# Tuning a nanobody against a STAS domain-containing protein

The starting design is a 117-residue nanobody that sits against helices and adjoining loops of its target, a STAS domain-containing protein from a Nitrospinota bacterium. Every structure and binding effect here is computed rather than measured.

Target sequence: MRIEIKKTGNVTVVELFGNIKTSDDYGLFKDTVDEMLKTGAINIILNCKEVHFINSSGLGRLILASKRVKENGGALKVTNLSDELMELFTFTMLDTKIQIYETEEEALKSFE

Starting binder: QVQLQESGGGLVEAGGSLRLSCLGSGLADRLSIMGWFRQAPGKEREFVASIFRKSGNTNYADSVKGRFTISRDNAKNTVYLQMSSLKPEDTAVYYCAGKRGRGPIVWGQGTQVTVSS

Modelled complex:
């Protein structure tokens, strides 16, 4: 997994590339979130346009990250899921725990 | 119009194996994802495994990885859960489930799996 970060106002956009399925993937994701929280970046968008696969452990790590961000007074939101990943999120009921938007633009507006 | 019926549950010794089946009827061939959930007494229903109809991509809860295998026979509208190395904590009612796109989840009636120590 590869991660790219950009900032738009008070929102940090985390672009994820590849798969979220190994302990190395989970570690990189956790370290990225930890660093953002340490620096006060608490309004977070995970853009999943280039994410091809997420396993159940990866979904669990997204939930944990969302809870940690909320405890710091912010929100972690997900965008640009493929049709299959959207079905997985709704099948596993993850959409009841994490706010999901169709596009990055819609998620950016939700922080205004 | 979509109905799901589980079978194959029962009592098994720890370390044993069971194979659950979920037979779909009606428009079950329209379900894009199917899978299994389980609910132990006093606990919330939890995800176990899923399989996509077209891609064949599978997902498993961490608690069952390496022990359970989900598979699908599209011609029979049937989804299977092969359970191996069963543990007492796998004791639960197992539910088959499916959905199409953003539609509602369709649930089966459930089948009891009991793993004795």
């Amino acid at each position: 997994m590869r991660i790219e970060i950009k900032k738009t106002g008070n929102v940090t956009v985390v672009e994820l590339f590849g798969n979220i399925k190994t302990s190395d993937d989970y570690g990189l994701f956790k370290d990225t979130v930890d660093e953002m929280l340490k620096t006060g970046a608490i309004n977070i968008i995970l853009n999943c346009k280039e994410v091809h696969f997420i396993n159940s452990s990866g979904l669990g790590r997204l939930i944990l990250a969302s809870k940690r961000v909320k405890e710091n007074g912010g929100a972690l939101k997900v965008t640009n899921l493929s049709d299959e990943l959207m079905e997985l999120f709704t099948f596993t009921m993850l959409d009841t725990k994490i706010q999901i938007y169709e596009t990055e633009e819609e998620a950016l507006k939700s922080f205004e | 119009q979509v109905q799901l019926q589980e079978s194959g549950g029962g009592l098994v010794e720890a370390g044993g194996s069971l194979r659950l089946s979920c037979l779909g009827s009606g428009l079950a061939d329209r379900l894009s994802i199917m899978g299994w959930f389980r609910q132990a007494p006093g606990k919330e229903r939890e995800f176990v495994a899923s399989i996509f109809r077209k891609s064949g991509n599978t997902n498993y809860a961490d608690s069952v990885k390496g022990r359970f295998t989900i598979s699908r026979d599209n011609a029979k509208n049937t989804v299977y859960l092969q359970m191996s190395s069963l543990k007492p904590e796998d004791t639960a009612v197992y539910y088959c489930a499916g959905k199409r796109g953003r539609g509602p989840i369709v649930w089966g009636q459930g089948t009891q799996v009991t793993v004795s120590s």

Numbering runs sequentially along each chain, not by an antibody scheme. Binder residues I33, F37, F47, S50, A97, K99 and I105 surround the target's helical F91. The binder's CDR1 and CDR3 loops hydrogen-bond to target E87, while CDR2 reaches target E84, L88 and F53. Each variant is built on, and compared with, the best design so far, called the reference.

## F52Y and G98L

Problem: Should I expect F52Y with G98L to boost binding?

Solution: No, expect a steep decline. In the reference, F52 rests on target E84, E87 and L88, and G98 grazes target F91. Both substitutions add bulk, but the variant cannot be placed reliably, so its contacts offer no explanation.

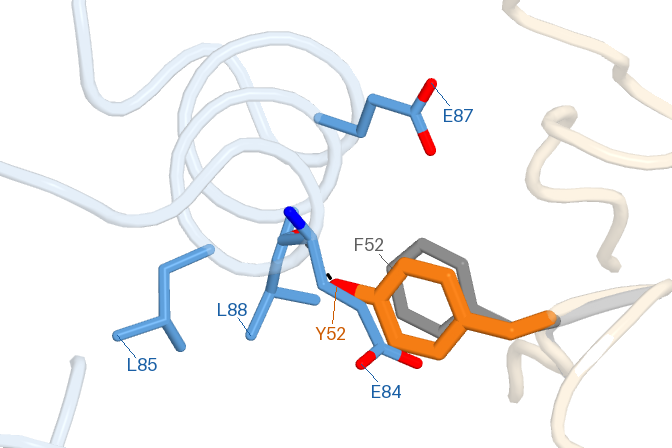
F52Y near target E84, E87 and L88, with the old side chain gray, the new one orange and target residues blue. The close-ups each come from a single predicted structure, whose polar contacts are dashed; the text goes by what most predictions agree on, which may be fewer bonds.

## N59Y

Problem: Might the N59Y variant be expected to bind more poorly?

Solution: No; it should bind better, and it becomes the reference. The asparagine touches target F53 and L88 and hydrogen-bonds to the S56 backbone. Tyrosine bonds to the target's I54 backbone and lies against N55 and L88. Its long, hydroxyl-tipped ring seems to suit this partly polar, partly greasy patch, outweighing lost hydrogen bonds to target S57 and T90.

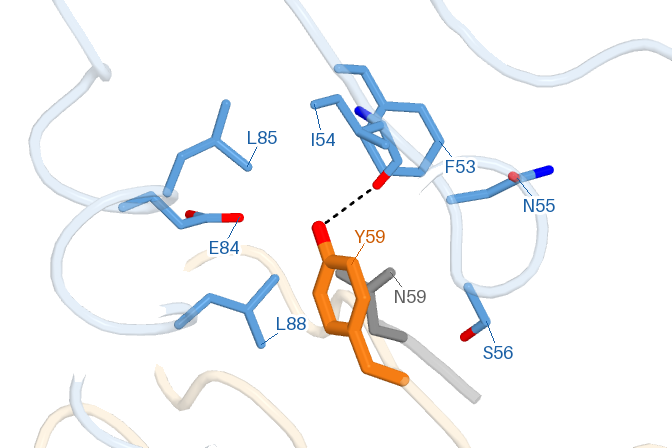
N59Y beside target I54, N55, S56 and L88.

## S32N and N57T

Problem: Does S32N with N57T favour binding or disfavour it?

Solution: Favours it, by prediction, and both carry forward. N32 keeps the hydrogen bond to target E87 and adds packing there. T57 stays on target F53, although it and binder S55 no longer bond to target E84. Closer packing may compensate, but neither substitution is tested alone.

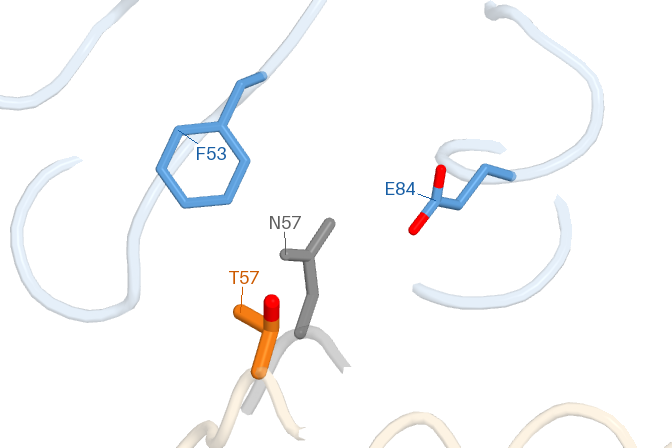
N57T near target F53 and E84.

## S50E, F52H and G101N

Problem: Is binding impaired by S50E, F52H and G101N?

Solution: Yes, severe impairment is predicted. The reference residues contact target F91, E84, L88 and E87, whereas the variant finds no dependable pose. Burying glutamate beside the nonpolar F91 ring is one possible cause.

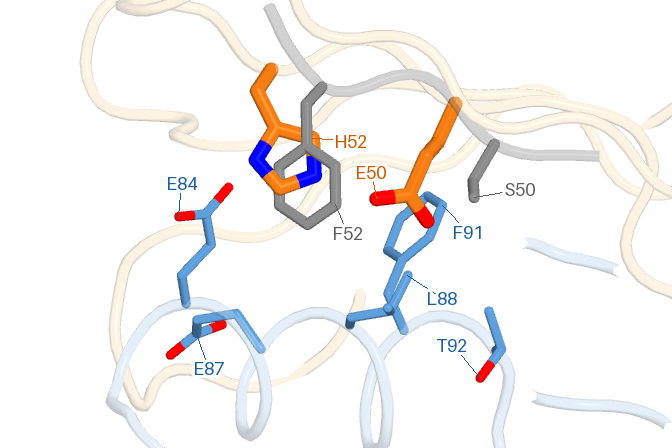
F52H and S50E near target E84, L88 and F91.

## F52Y and Y59L

Problem: Does the binder bind the target better with F52Y and Y59L?

Solution: No, it should bind much worse. Y52 only skims target E84 and L88, where phenylalanine packs. Leucine at binder position 59 still meets target N55 and S56 but loses I54, L59 and L88. Binder I33 also leaves target L88, suggesting a looser hold on that helix.

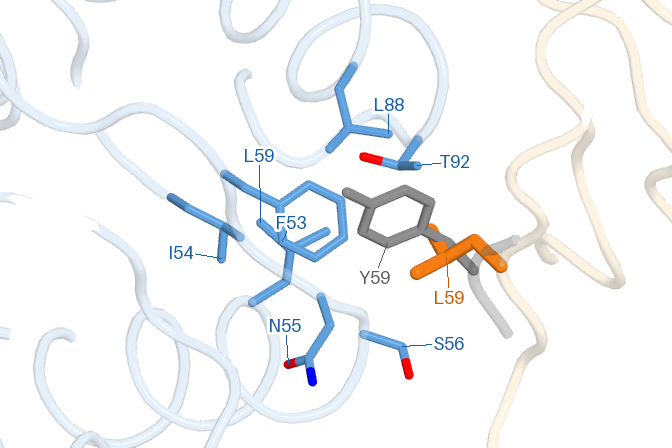
Y59L among target I54, N55, S56 and L88.

## N32S and Y59H

Problem: Should I expect N32S with Y59H to boost binding?

Solution: No, expect a decline. The hydrogen bonds to target E87 and I54 survive, but serine gives up packing on target E87, and histidine on target I54, S56 and L59. Surface contact appears to matter alongside hydrogen bonding.

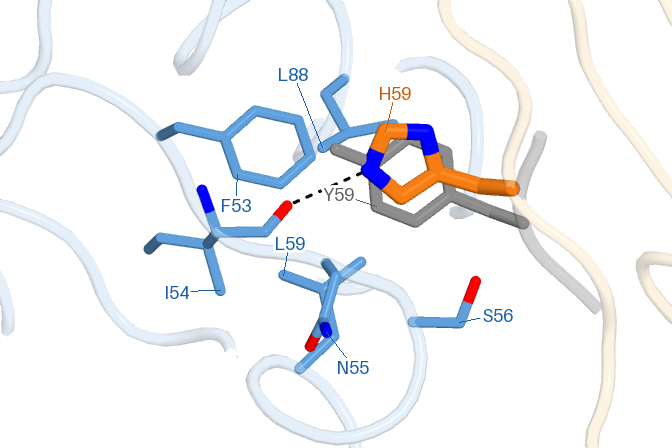
Y59H beside target I54, N55 and L88.

## S55Y and G98F

Problem: Might the variant with S55Y and G98F be expected to bind more poorly?

Solution: Yes, far poorer binding is expected. Before and after, binder position 55 hardly reaches target E84, and position 98 hardly reaches target F91. The contacts leave the drop unexplained; replacing glycine may strain CDR3.

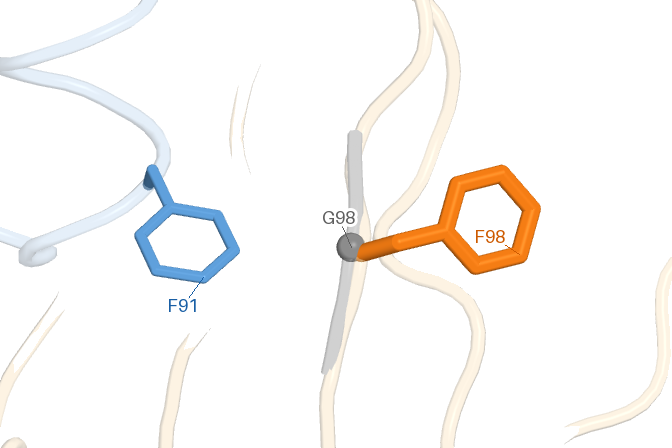
G98F near target F91.

## N32D, Y59N and R100E

Problem: Do N32D, Y59N and R100E favour binding or disfavour it?

Solution: They are predicted to disfavour it strongly. D32 replaces a hydrogen bond to target E87 with a like charge, which probably repels it. N59 bonds to the target's I54 and S56 backbone but loses much of tyrosine's packing. Binder position 100, already marginal, makes no lasting contact as glutamate.

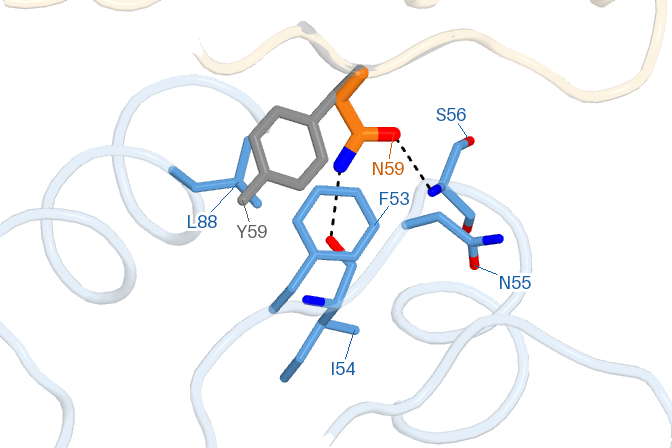
Y59N near target I54, N55 and S56, with the old binder overlaid on the new pose.

## F52V, T57H and I105N

Problem: Is binding impaired by F52V, T57H and I105N?

Solution: Not at all; predicted binding is enhanced, making this the reference. V52 lets go of target E84 and L88, while H57 keeps target F53. N105 stays on target F91 and adds a bond to its backbone, and binder K99 gains target E87. Credit cannot be divided, but an aromatic ring at binder position 52 looks dispensable.

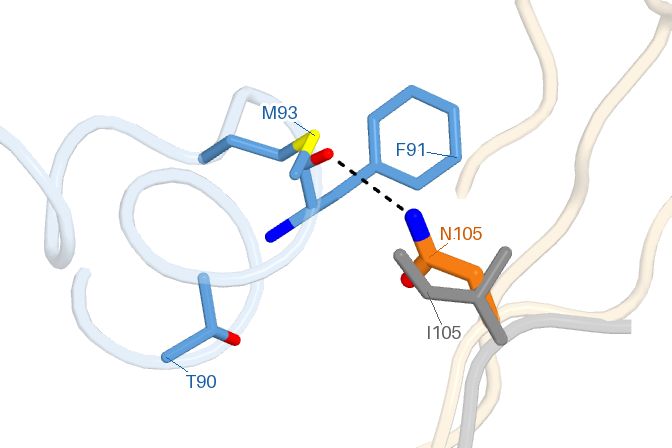
I105N beside target T90, F91 and M93.

## G35H

Problem: Does the binder bind the target better with G35H?

Solution: No, far worse in the model. Glycine scarcely meets target F91, whereas histidine presses on it and bonds to target E87. However, binder N32 shifts from target E87 to E84, and binder I33 loses target F91. The added bulk apparently displaces useful neighbours, so new contacts need not mean a gain.

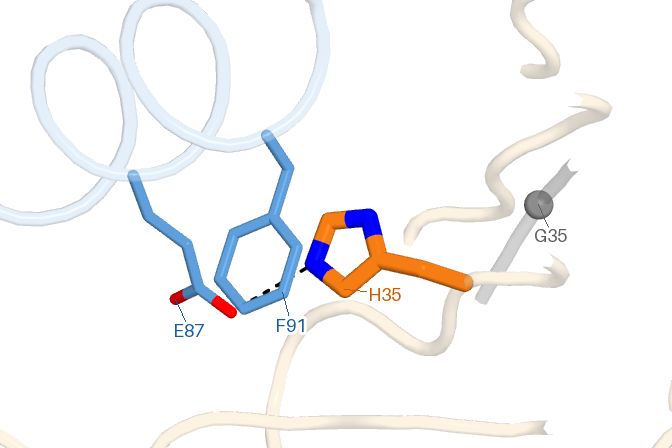
G35H beside target E87 and F91.

## S50G and N105I

Problem: Should I expect S50G with N105I to boost binding?

Solution: Yes, a boost is predicted, and both enter the reference. G50 largely withdraws from target F91, and binder F47 regains contact with that ring. The restored I105 packs there without asparagine's backbone bond. Together they may give F91 a roomier, less polar pocket.

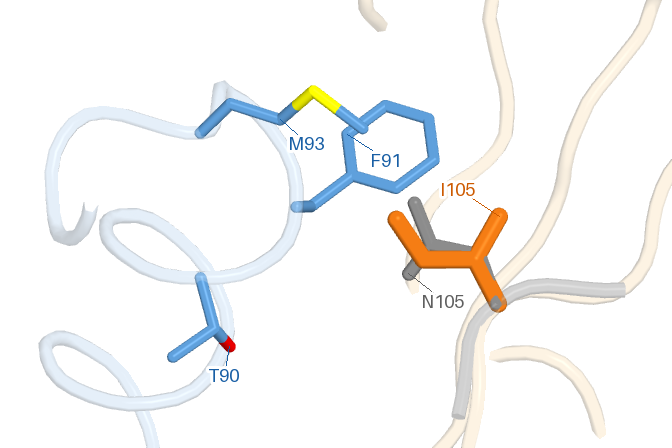
N105I beside target T90, F91 and M93.

## I33V and Y59L

Problem: Might I33V with Y59L be expected to weaken binding?

Solution: Yes, much weaker binding is expected. V33 retains target E87 and F91 and adds L88. The new leucine loses the target's I54 backbone bond and its N55 and L59 contacts, making Y59L the likelier cause.

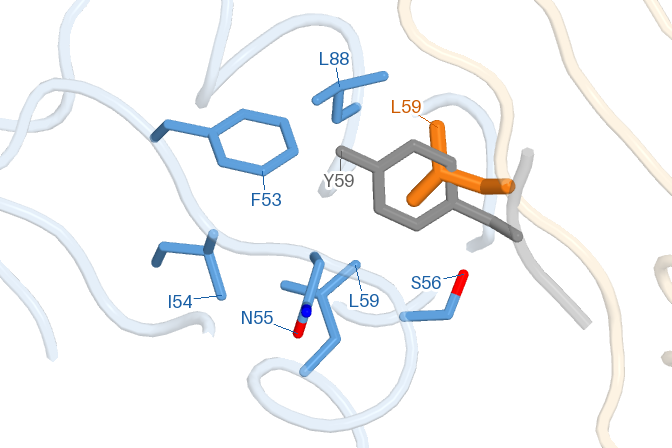
Y59L near target I54, S56, L59 and L88.

## N32R, K99H and G101H

Problem: Do N32R, K99H and G101H favour binding or disfavour it?

Solution: They disfavour it, as modelled. R32 turns a hydrogen bond with target E87 into a salt bridge, and position 101 still bonds there. Yet H99 loses target T90, binder R102 loses its salt bridge to target E102, and binder W107 leaves target M93. Those losses seem to outweigh the new charge pair.

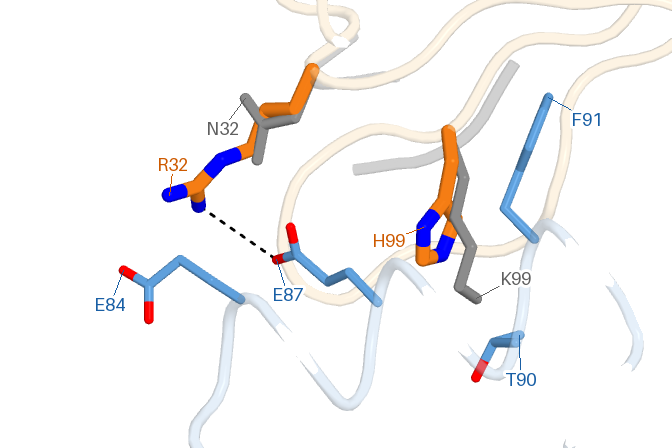
K99H and N32R near target E87, T90 and F91.

## G35T, G50D and H57S

Problem: Is binding impaired by G35T, G50D and H57S?

Solution: Yes, it is predicted to suffer badly. In the reference, both glycines border target F91 and H57 leans on target F53. No trustworthy pose emerges for the variant, so crowding and buried charge near F91 remain guesses.

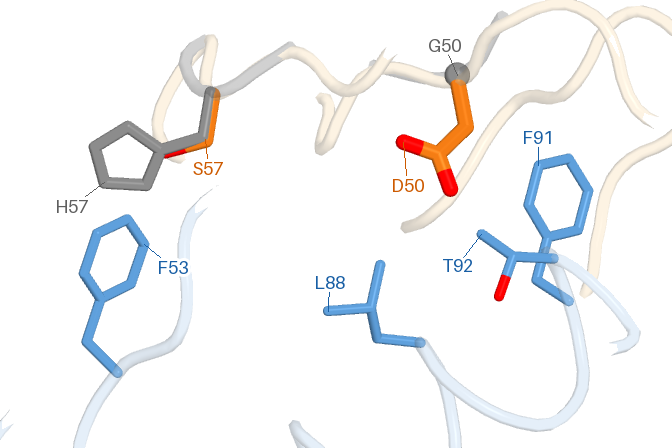
H57S and G50D near target F53 and F91, with the variant overlaid on the earlier design's pose.

## H57N and Y59N

Problem: Does the binder bind the target better with H57N and Y59N?

Solution: No, it should bind far worse. N57 keeps target F53, and it and binder S55 recover hydrogen bonds to target E84. N59 bonds to the target backbone at S56 instead of I54 and packs only against L88. The E84 bonds seem a poor exchange for tyrosine's broad contact.

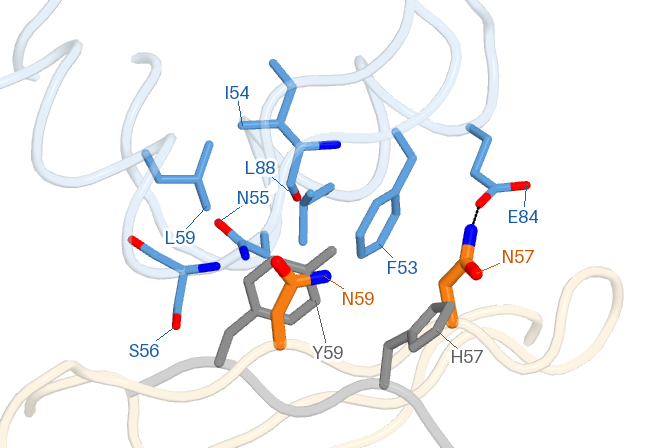
Y59N and H57N among target F53, S56, E84 and L88.

## Y59R and R102Y

Problem: Should I expect Y59R with R102Y to boost binding?

Solution: No, expect a sharp decline. R59 abandons the target's I54 loop for a salt bridge with E87. Y102 trades the salt bridge to target E102 for nearby packing and a bond to the target's L81 backbone. The pose shifts and binder N32 loses target E87, suggesting that the new contacts compete with the established fit.

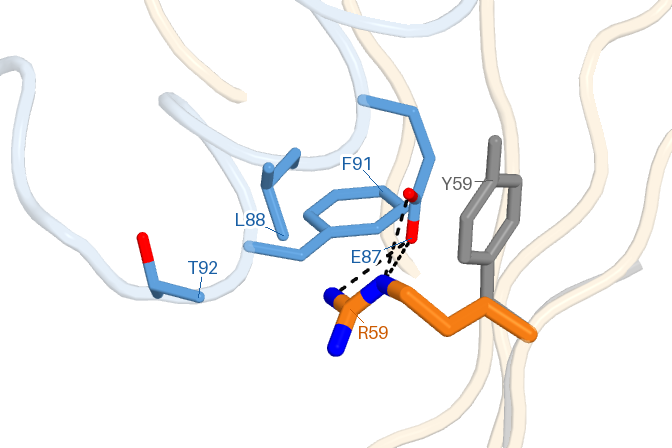
Y59R near target E87 and L88, with the old binder overlaid on the new pose.

## G50A, Y59P and G98F

Problem: Might G50A, Y59P and G98F be expected to give poorer binding?

Solution: Yes, a large loss is expected. A50 gains contact with target F91, while F98, like glycine, hardly reaches it. Proline cannot supply tyrosine's bond to target I54 and merely brushes S56 and L88, plausibly removing an anchor.

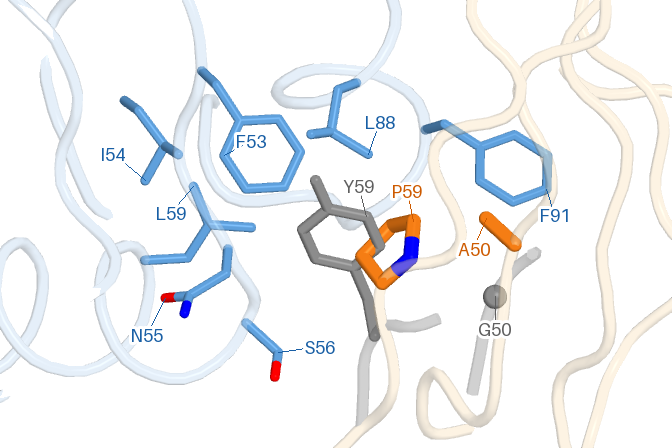
Y59P and G50A near target S56, L88 and F91.

## Y59V, R100K and I105R

Problem: Do Y59V, R100K and I105R favour binding or disfavour it?

Solution: They heavily disfavour computed binding. Of tyrosine's partners, V59 keeps only target S56. Binder position 100 remains peripheral, and binder W107 loses target M93. R105 stays on target F91 and adds bonds to the T90 and F91 backbone, apparently too little compensation.

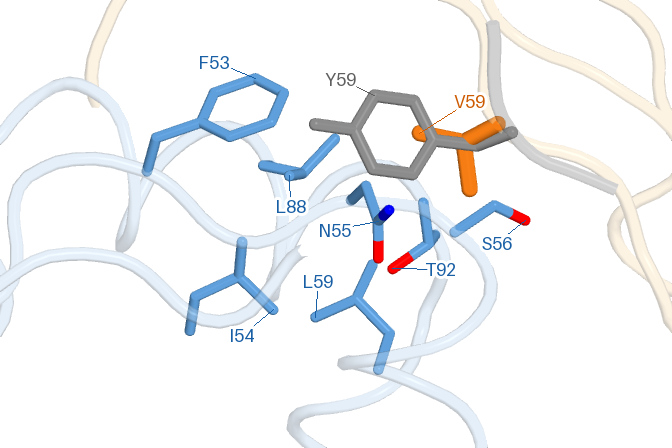
Y59V near target I54, S56 and L88.

## What the target wants

The best design comes from the S50G and N105I variant. It differs from the start by S32N, S50G, F52V, N57H and N59Y, and is predicted to bind far better, through a confidently modelled interface.

Final binder: QVQLQESGGGLVEAGGSLRLSCLGSGLADRLNIMGWFRQAPGKEREFVAGIVRKSGHTYYADSVKGRFTISRDNAKNTVYLQMSSLKPEDTAVYYCAGKRGRGPIVWGQGTQVTVSS

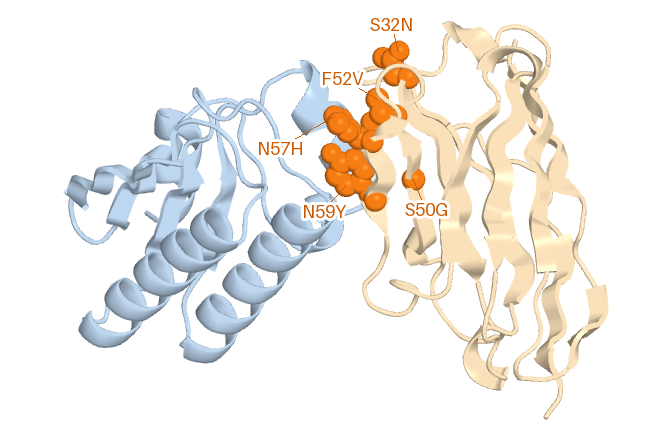
The final complex, with the target pale blue, the binder pale orange and side chains that differ from the start as orange spheres.

The predictions favour a largely nonpolar pocket for target F91, lined by binder I33, F37, F47, A97, K99 and I105. They favour glycine at nearby binder positions 35, 50 and 98, although only position 35 is tested alone.

The clearest preference is for tyrosine at binder position 59, where it bonds to the target's I54 backbone and spans N55, S56, L59 and L88. Introducing it alone improves predicted binding, and every variant that replaces it fares worse, though always alongside other substitutions.

Around these anchors, the models favour neutral hydrogen-bond donors for target E87, supplied by binder N32 and the G101 backbone. Binder H57 covers target F53, binder W107 covers target M93, and the positive binder R102 pairs with target E102.

The predictions argue against bulk at binder positions 35 and 98, acidic side chains at 32 and 50, and trading tyrosine's broad packing for extra hydrogen bonds or salt bridges.